The target was an NTF2-like N-terminal transpeptidase domain-containing protein from Flavobacteriaceae, possibly represented here by a single domain. Its site comprised a strand and loop segment running from E65 to V70, nearby residues including R89, V91 and P99, and a largely helical region bearing K35, N108, I110 and K114.

The target sequence was: MKDKAKAIIEHFLNTWKSNNFTGMYELTQQTWKSKHSKKQFKKLLTIKGSNPSRLKSFKVTEIKEFMPTVYDADIVLMIGGNRKKVTARLVCETEPYKPSVDGEFGVNPISLIKNLY

The binder was a 123-residue nanobody, which started as: QVKLEESGGGSVQAGGSLRLSCAASGHISDSDIAGWFRQVPGKEREGVARINSAYRLIWYADSVRDRFTISQDNAKNTVYLQMNSLKLEDTAIYYCTLYIPTPGSDWDFDEVWGQGTQVTVSS

Predicted complex (target, then binder):
Amino acid sequence: MKDKAKAIIEHFLNTWKSNNFTGMYELTQQTWKSKHSKKQFKKLLTIKGSNPSRLKSFKVTEIKEFMPTVYDADIVLMIGGNRKKVTARLVCETEPYKPSVDGEFGVNPISLIKNLY
Amino acid sequence: QVKLEESGGGSVQAGGSLRLSCAASGHISDSDIAGWFRQVPGKEREGVARINSAYRLIWYADSVRDRFTISQDNAKNTVYLQMNSLKLEDTAIYYCTLYIPTPGSDWDFDEVWGQGTQVTVSS
Repeated sequence: MKDKAKAIIEHFLNTWKSNNFTGMYELTQQTWKSKHSKKQFKKLLTIKGSNPSRLKSFKVTEIKEFMPTVYDADIVLMIGGNRKKVTARLVCETEPYKPSVDGEFGVNPISLIKNLY
Repeated sequence: QVKLEESGGGSVQAGGSLRLSCAASGHISDSDIAGWFRQVPGKEREGVARINSAYRLIWYADSVRDRFTISQDNAKNTVYLQMNSLKLEDTAIYYCTLYIPTPGSDWDFDEVWGQGTQVTVSS
């Protein structure tokens, strides 16, 4: 479980570094994705101007289990020349609103961005 | 806002048992996450156990797994922590927590916690 969560958060952050915001959206939590569009997701990442913020680099410093299906990743990010410490939540789901250890992890975008501003 | 009040703390010899209770002033929903954390003064808080009854999910810290049991009685709006085989390192202030889903948000929670109850384990 922890190794799967680590793989997904690293994939999500590497996809961000590549400016592939559509790919990032596909890696978001299924429940969140079921209620939100790619456009809404890109807007969440837009701190200033009309374009999503660019991630320069990151380091995942720790991953902790909150529940069997919920993991929190502590991350140091470099965005816009600033170092930010954030915690991103990952939820393992088979379908929207169906947490299960047999599912796939997705990144909850709200958990990530609430500490960027 | 729901208020939480912990009870059942006290002093016990190593190897002994205690049962903590956490009474909520309002309804605890099956969809809430109830839990316990502990803190030794001067150190960061440590999660101990968490339960979500709606999905039958339970989490334990590695340091307490197989010794502690969390349970929930929604009819009494009460959360329990049964602590068996207590060790000196279990000495701490124990806090009950409740994670209440924020309306219209997915896995975003309002966190509520009580004033704590002291558990002291002696040799």

All structures and outcomes described here were predicted by computation, and none came from an assay. Residues are numbered sequentially along each chain, without an antibody numbering scheme. Each variant was built from, and compared with, the best design up to that point, termed the reference, which was initially the starting nanobody.

The first variant, L to H at position 57 of CDR2, was predicted to bind less well than the reference. L57 had rested against target P68 and T69, whereas no reliable pose was obtained with histidine. A polar imidazole may be a poor substitute for an aliphatic group beside the proline ring.

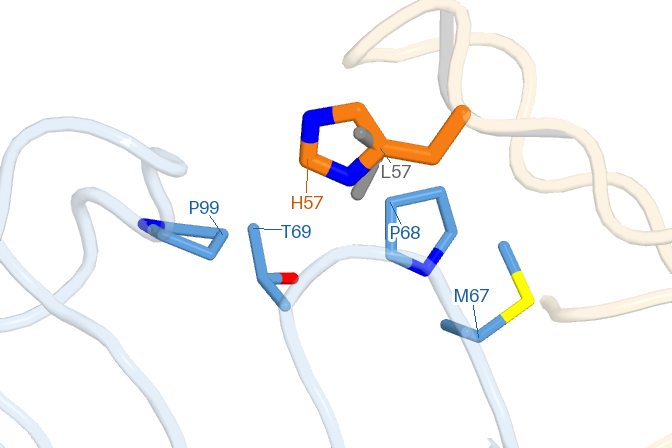
L to H at position 57 near target M67, P68, T69 and P99, with the old side chain gray, the new one orange and target residues blue. These views use one predicted model apiece and draw its polar contacts as dashes; the discussion ignores those that don't recur across predictions.

With S to D introduced at position 105 of CDR3, the predicted affinity held roughly steady. The serine had made no persistent contact, while the aspartate hydrogen-bonded to target N108 and lay against I110. These additions brought no evident benefit in this background, and the serine was retained.

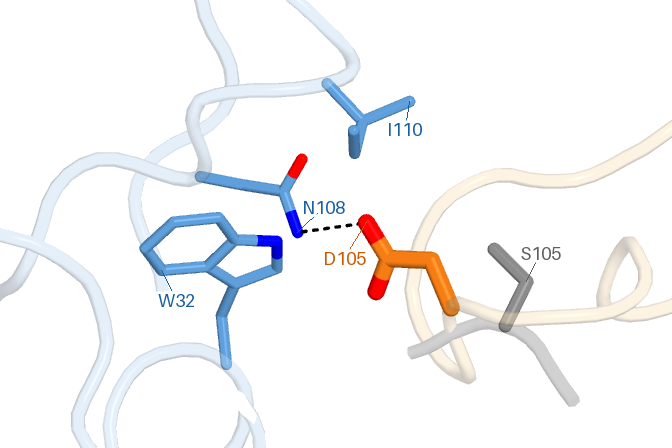
S to D at position 105, with target W32, N108 and I110.

Our model suggested that R to Y at position 50 together with Y to I at position 55, both in CDR2, severely hindered recognition. R50 had hydrogen-bonded to the backbone of target F66 and packed against F66 and M67, while Y55 had covered target P99. The variant could not be placed with confidence, and the loss could not be apportioned between the replacements.

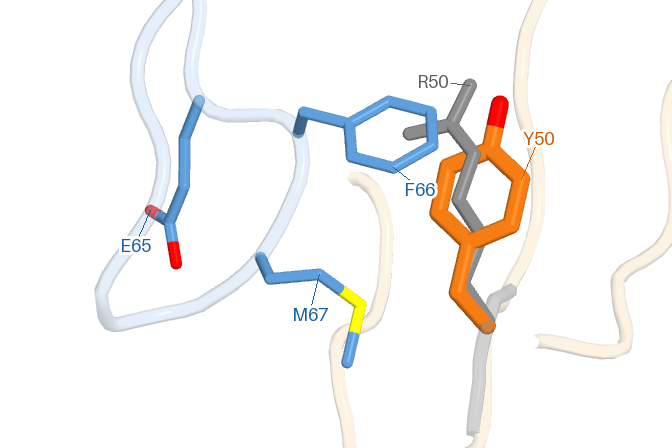
R to Y at position 50, overlaid on the reference pose, with target E65, F66 and M67.

Combining W to F at position 59 of CDR2 with Y to T at position 99 of CDR3 left the reference much the better predicted binder. W59 had lain along target E65, F66 and M67, hydrogen-bonding to the E65 backbone, and binder Y99 had met F66. Phenylalanine lacks the indole donor and threonine has no ring, so either might explain why no credible pose emerged.

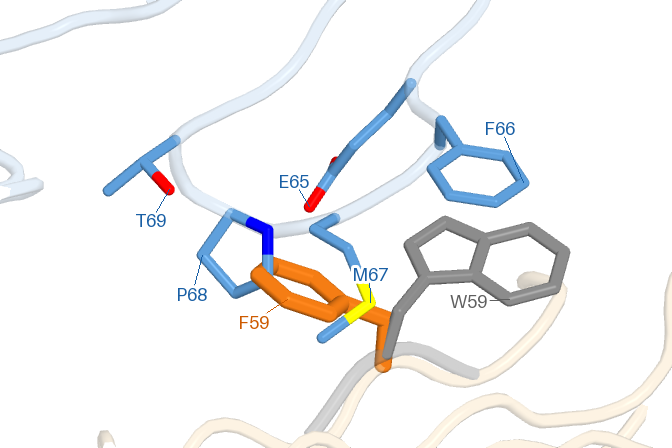
W to F at position 59, overlaid on the reference pose, with target E65 to T69.

When Y to F was introduced at position 99, the computed affinity was essentially unchanged. The phenylalanine still packed against target F66, which binder I33 now also reached. The tyrosine hydroxyl therefore appeared dispensable, although the replacement was not carried forward.

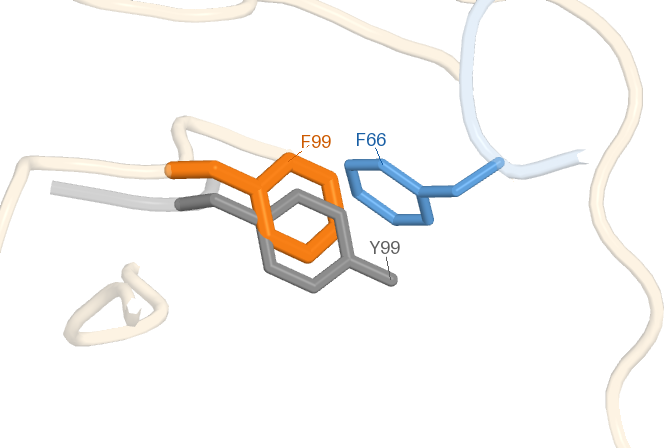
Y to F at position 99, with target F66.

Modelling indicated that R to V at position 50 greatly impaired recognition. No dependable pose was found, and this time the effect belonged to one replacement. Valine can neither donate the hydrogen bond to the target F66 backbone nor match the reach of arginine along F66 and M67. The tyrosine tried earlier might likewise have been unable to reproduce that geometry.

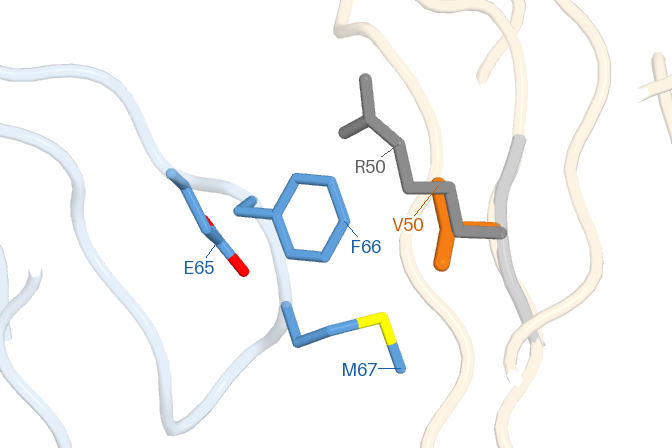
R to V at position 50, overlaid on the reference pose, with target E65, F66 and M67.

The variant carrying D to S at position 30 of CDR1 and G to L at position 104 of CDR3 was predicted to outperform the reference, and took its place. Position 30 had no steady contact before or after, but L104 reached target I110, which the glycine had not. Binder S105 also gained a hydrogen bond to target N108, binder D108 came against K114, and binder I33 met F66. Hydrophobic pairing of leucine with isoleucine plausibly helped to seat CDR3, though neither replacement was examined alone.

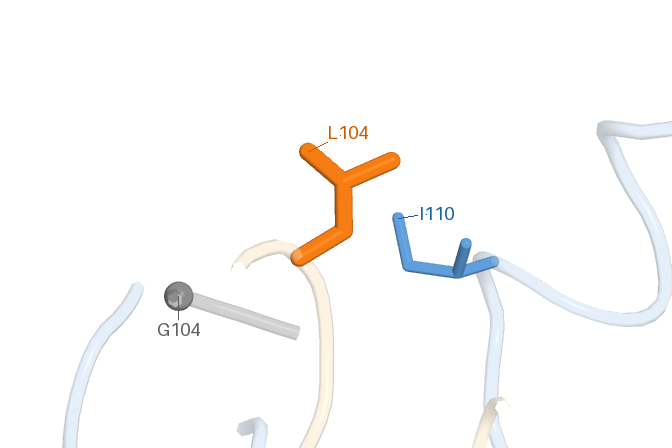
G to L at position 104, with target I110 and the earlier binder overlaid on the new pose.

With S to I introduced at position 105, the expected affinity stayed about level, and the reference was kept. The serine had bonded to target N108 and packed on I110, whereas isoleucine only grazed I110. Packing was also lost between binder I33, L104 and D108 and target F66, I110 and K114, respectively. The contacts did not explain why this cost so little.

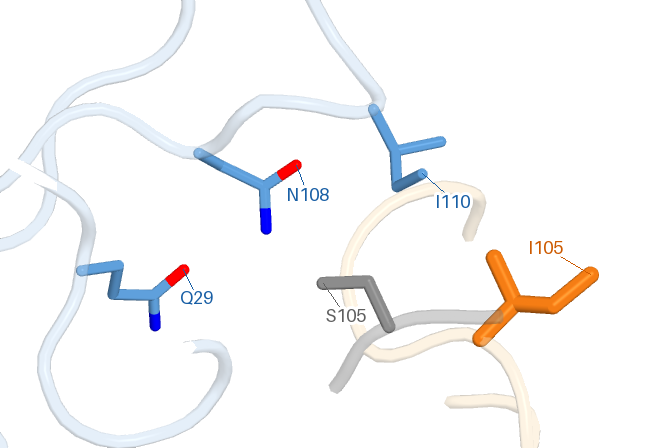
S to I at position 105, with target Q29, N108 and I110.

Our model suggested that S to D at position 105, now in the background of S30 and L104, enhanced recognition, and this variant became the reference. Like the serine, aspartate hydrogen-bonded to target N108 and lay against I110. A carboxylate may accept that bond more strongly, but the same replacement had earlier been neutral. Its value thus seemed to depend on context, perhaps on the positioning of the loop by L104.

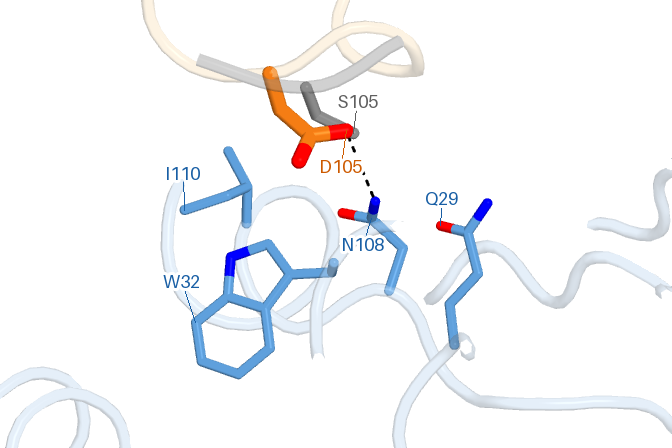
S to D at position 105, with target Q29, W32, N108 and I110.

Replacing N with M at position 52 of CDR2 gave a better predicted binder, which was adopted as the reference. Both side chains made only glancing contact with target M67, and binder I33 ceased to pack against that residue. A nonpolar side chain might suit the vicinity of M67 better than an amide, but the contacts showed no clear cause.

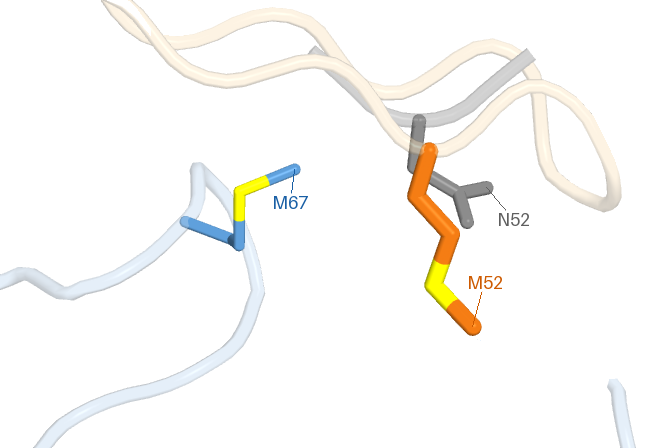
N to M at position 52, with target M67.

Upon introduction of D to N at position 32 of CDR1, the modelled affinity scarcely moved. Neither side chain engaged the target consistently, so the charge at this position appeared to matter little. The reference remained as it was.

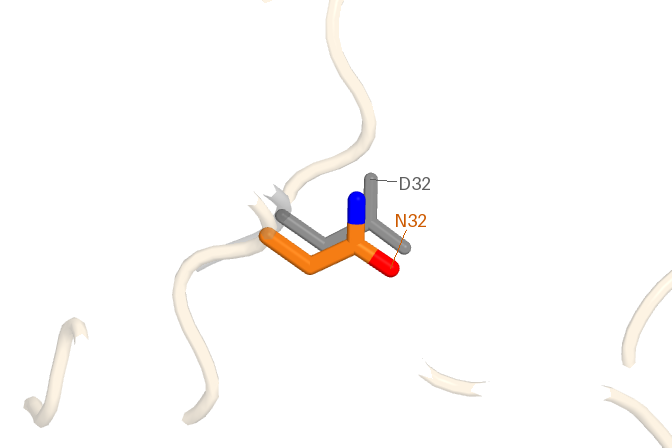
D to N at position 32, with no target residue close enough to be drawn.

The calculations suggested that M to L at position 52, D to Q at position 106 and W to R at position 107 together hindered recognition. L52 merely brushed target M67 and P99. In CDR3, Q106 exchanged a salt bridge with target K35 for contact with I113, and R107 lost the packing of tryptophan on target V70 and V91. The pose shifted, adding contacts from binder I33, Y55 and L57, but detaching binder D105 from target N108 and I110 and breaking the salt bridge from binder D108 to K114. Removing an acid and adding a base near target lysines was probably unfavorable, as was uncovering the valines, though these effects were not separated.

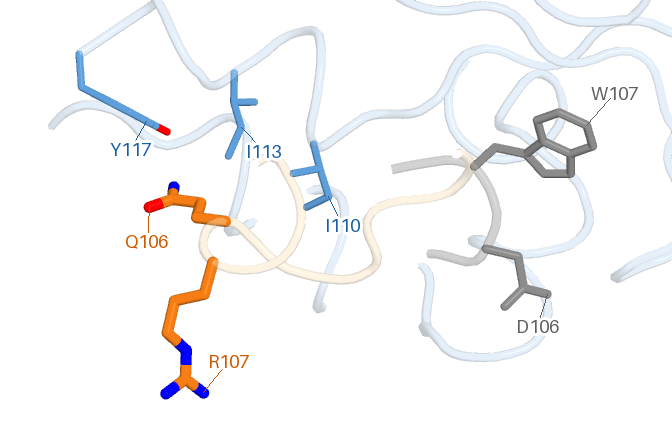
W to R at position 107 and D to Q at position 106, with target I110, I113 and Y117 and the earlier binder overlaid on the new pose.

A variant with S to F at position 31, D to N at position 32 and A to P at position 34 was predicted to surpass the reference and succeeded it. None of these CDR1 positions held a steady target contact before or after. Since N32 alone had been neutral, the gain presumably required F31, P34 or some combination. Proline might have stiffened the loop beside binder I33, but the contacts offered no explanation.

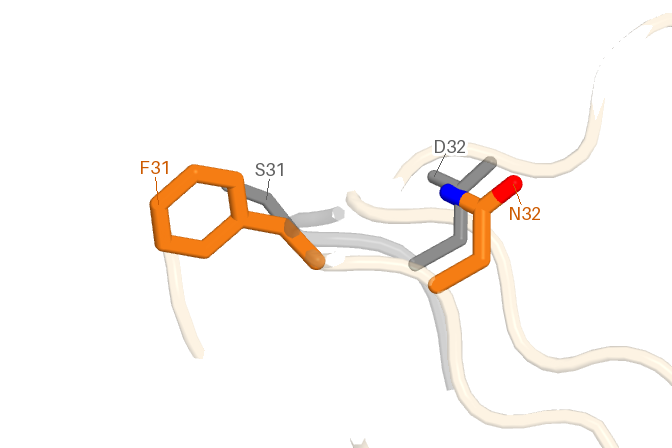
S to F at position 31 and D to N at position 32, with no target residue close enough to be drawn.

With I to S introduced at position 33 of CDR1, the predicted affinity fell sharply. I33 had packed against target F66, and the serine variant yielded no trustworthy pose. A small polar side chain probably left part of that aromatic ring without a hydrophobic partner.

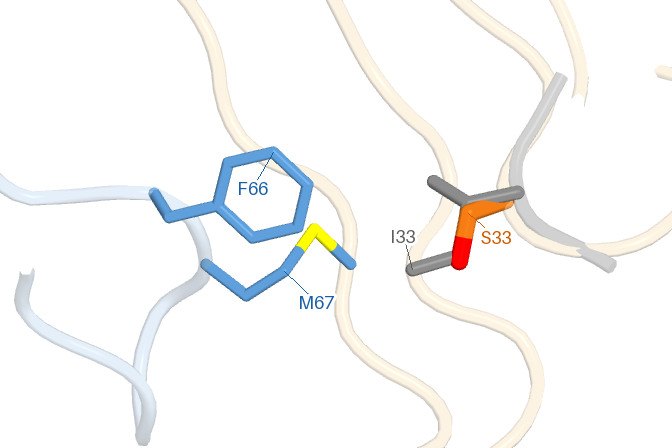
I to S at position 33, overlaid on the reference pose, with target F66 and M67.

According to our model, I to W at position 58 of CDR2 with F to Q at position 109 of CDR3 strongly hindered recognition. I58 had only skirted target M67 and P68, and F109 had been similarly marginal to target R89 and K114. Such slight contacts hardly accounted for the absence of a reliable pose. One or both residues may instead have supported the conformation of the binding loops.

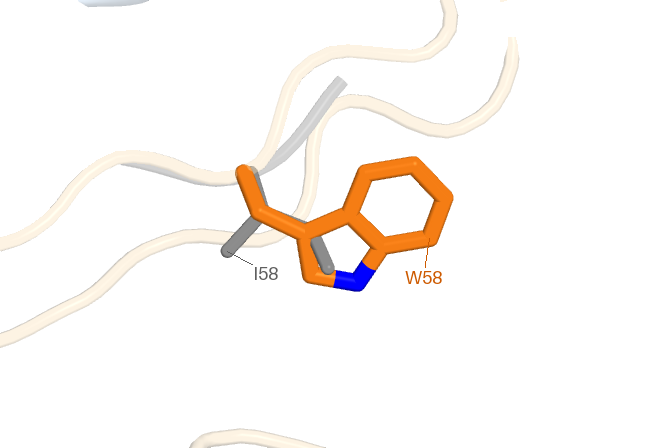
I to W at position 58, overlaid on the reference pose, with no target residue close enough to be drawn.

Replacing Y with L at position 55, Y with M at position 99 and D with V at position 105 left the reference far ahead in predicted binding. The tyrosines had packed against target P99 and F66, respectively, and D105 had engaged target N108 and I110. The variant's placement was uncertain. Because isoleucine had been tolerated at position 105 in an earlier background, loss of the aromatic rings was a plausible, though unproven, cause.

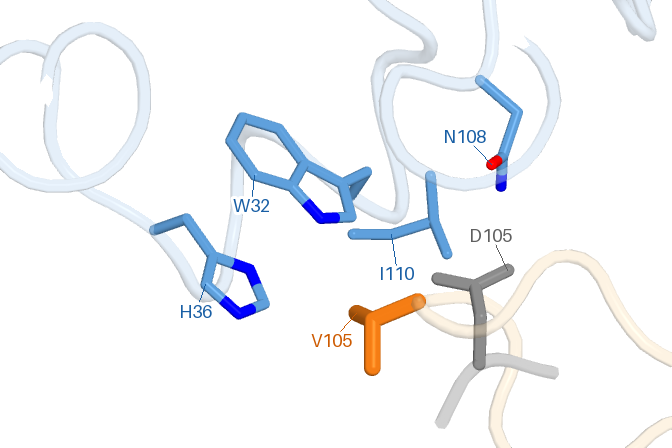
D to V at position 105, with target W32, H36, N108 and I110.

With Y to L at position 55, Y to Q at position 99 and D to E at position 108 introduced together, the computed affinity dropped steeply. L55 still met target P99, Q99 still met F66, and E108 kept the salt bridge to K114 and the packing on I110 and K114 while also reaching S111. Binder I33 and M52 gained packing on target M67, but L57 left P68 and W107 lost its backbone hydrogen bond to R89. Keeping the same partners was evidently insufficient, perhaps because flexible side chains cover rings less well than tyrosine does, or because the longer acid displaced CDR3.

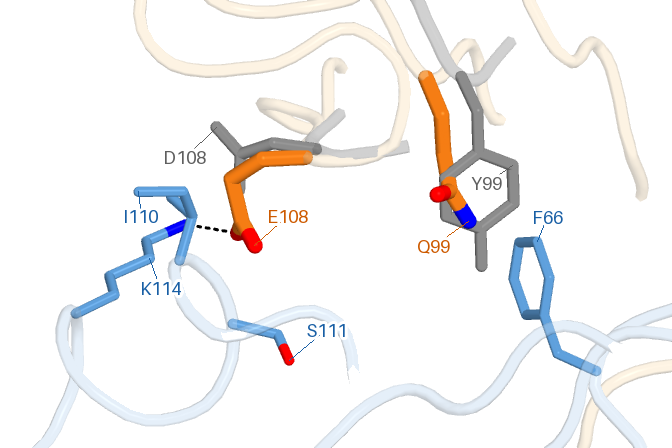
D to E at position 108 and Y to Q at position 99, with target F66, I110, S111 and K114.

The best design overall therefore carried S30, F31, N32 and P34 in CDR1, M52 in CDR2, and L104 and D105 in CDR3. It was predicted to bind far better than the starting nanobody, with a confidently modelled interface.

Its sequence was: QVKLEESGGGSVQAGGSLRLSCAASGHISSFNIPGWFRQVPGKEREGVARIMSAYRLIWYADSVRDRFTISQDNAKNTVYLQMNSLKLEDTAIYYCTLYIPTPLDDWDFDEVWGQGTQVTVSS

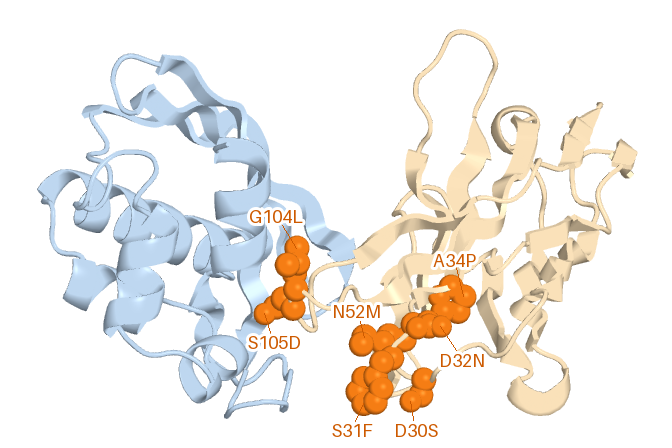
The final complex, with the target pale blue, the binder pale orange and side chains differing from the start as orange spheres.

Taken together, the predictions favored a binder that enclosed target F66 and its neighbors with large side chains. Single replacements supported arginine at binder position 50, bonding to the F66 backbone, and hydrophobic residues at positions 33 and 57, against F66 and M67 to P68, respectively. Either tyrosine or phenylalanine served at position 99. Binder W59, along E65 to M67, and Y55, on target P99, also appeared worth keeping, although they were only changed in combination. Methionine was preferred to asparagine at position 52.

On the other side of the site, the predictions favored hydrophobic and acidic residues in CDR3: L104 on target I110, W107 on V70 and V91, D105 bonding to N108, and D106 and D108 pairing with K35 and K114. Of these, only position 105 was varied alone. The models argued against small or polar replacements around F66 and P68 and, more tentatively, against removing the aromatic rings, making CDR3 more positive, or treating peripheral residues such as binder I58 and F109 as freely replaceable.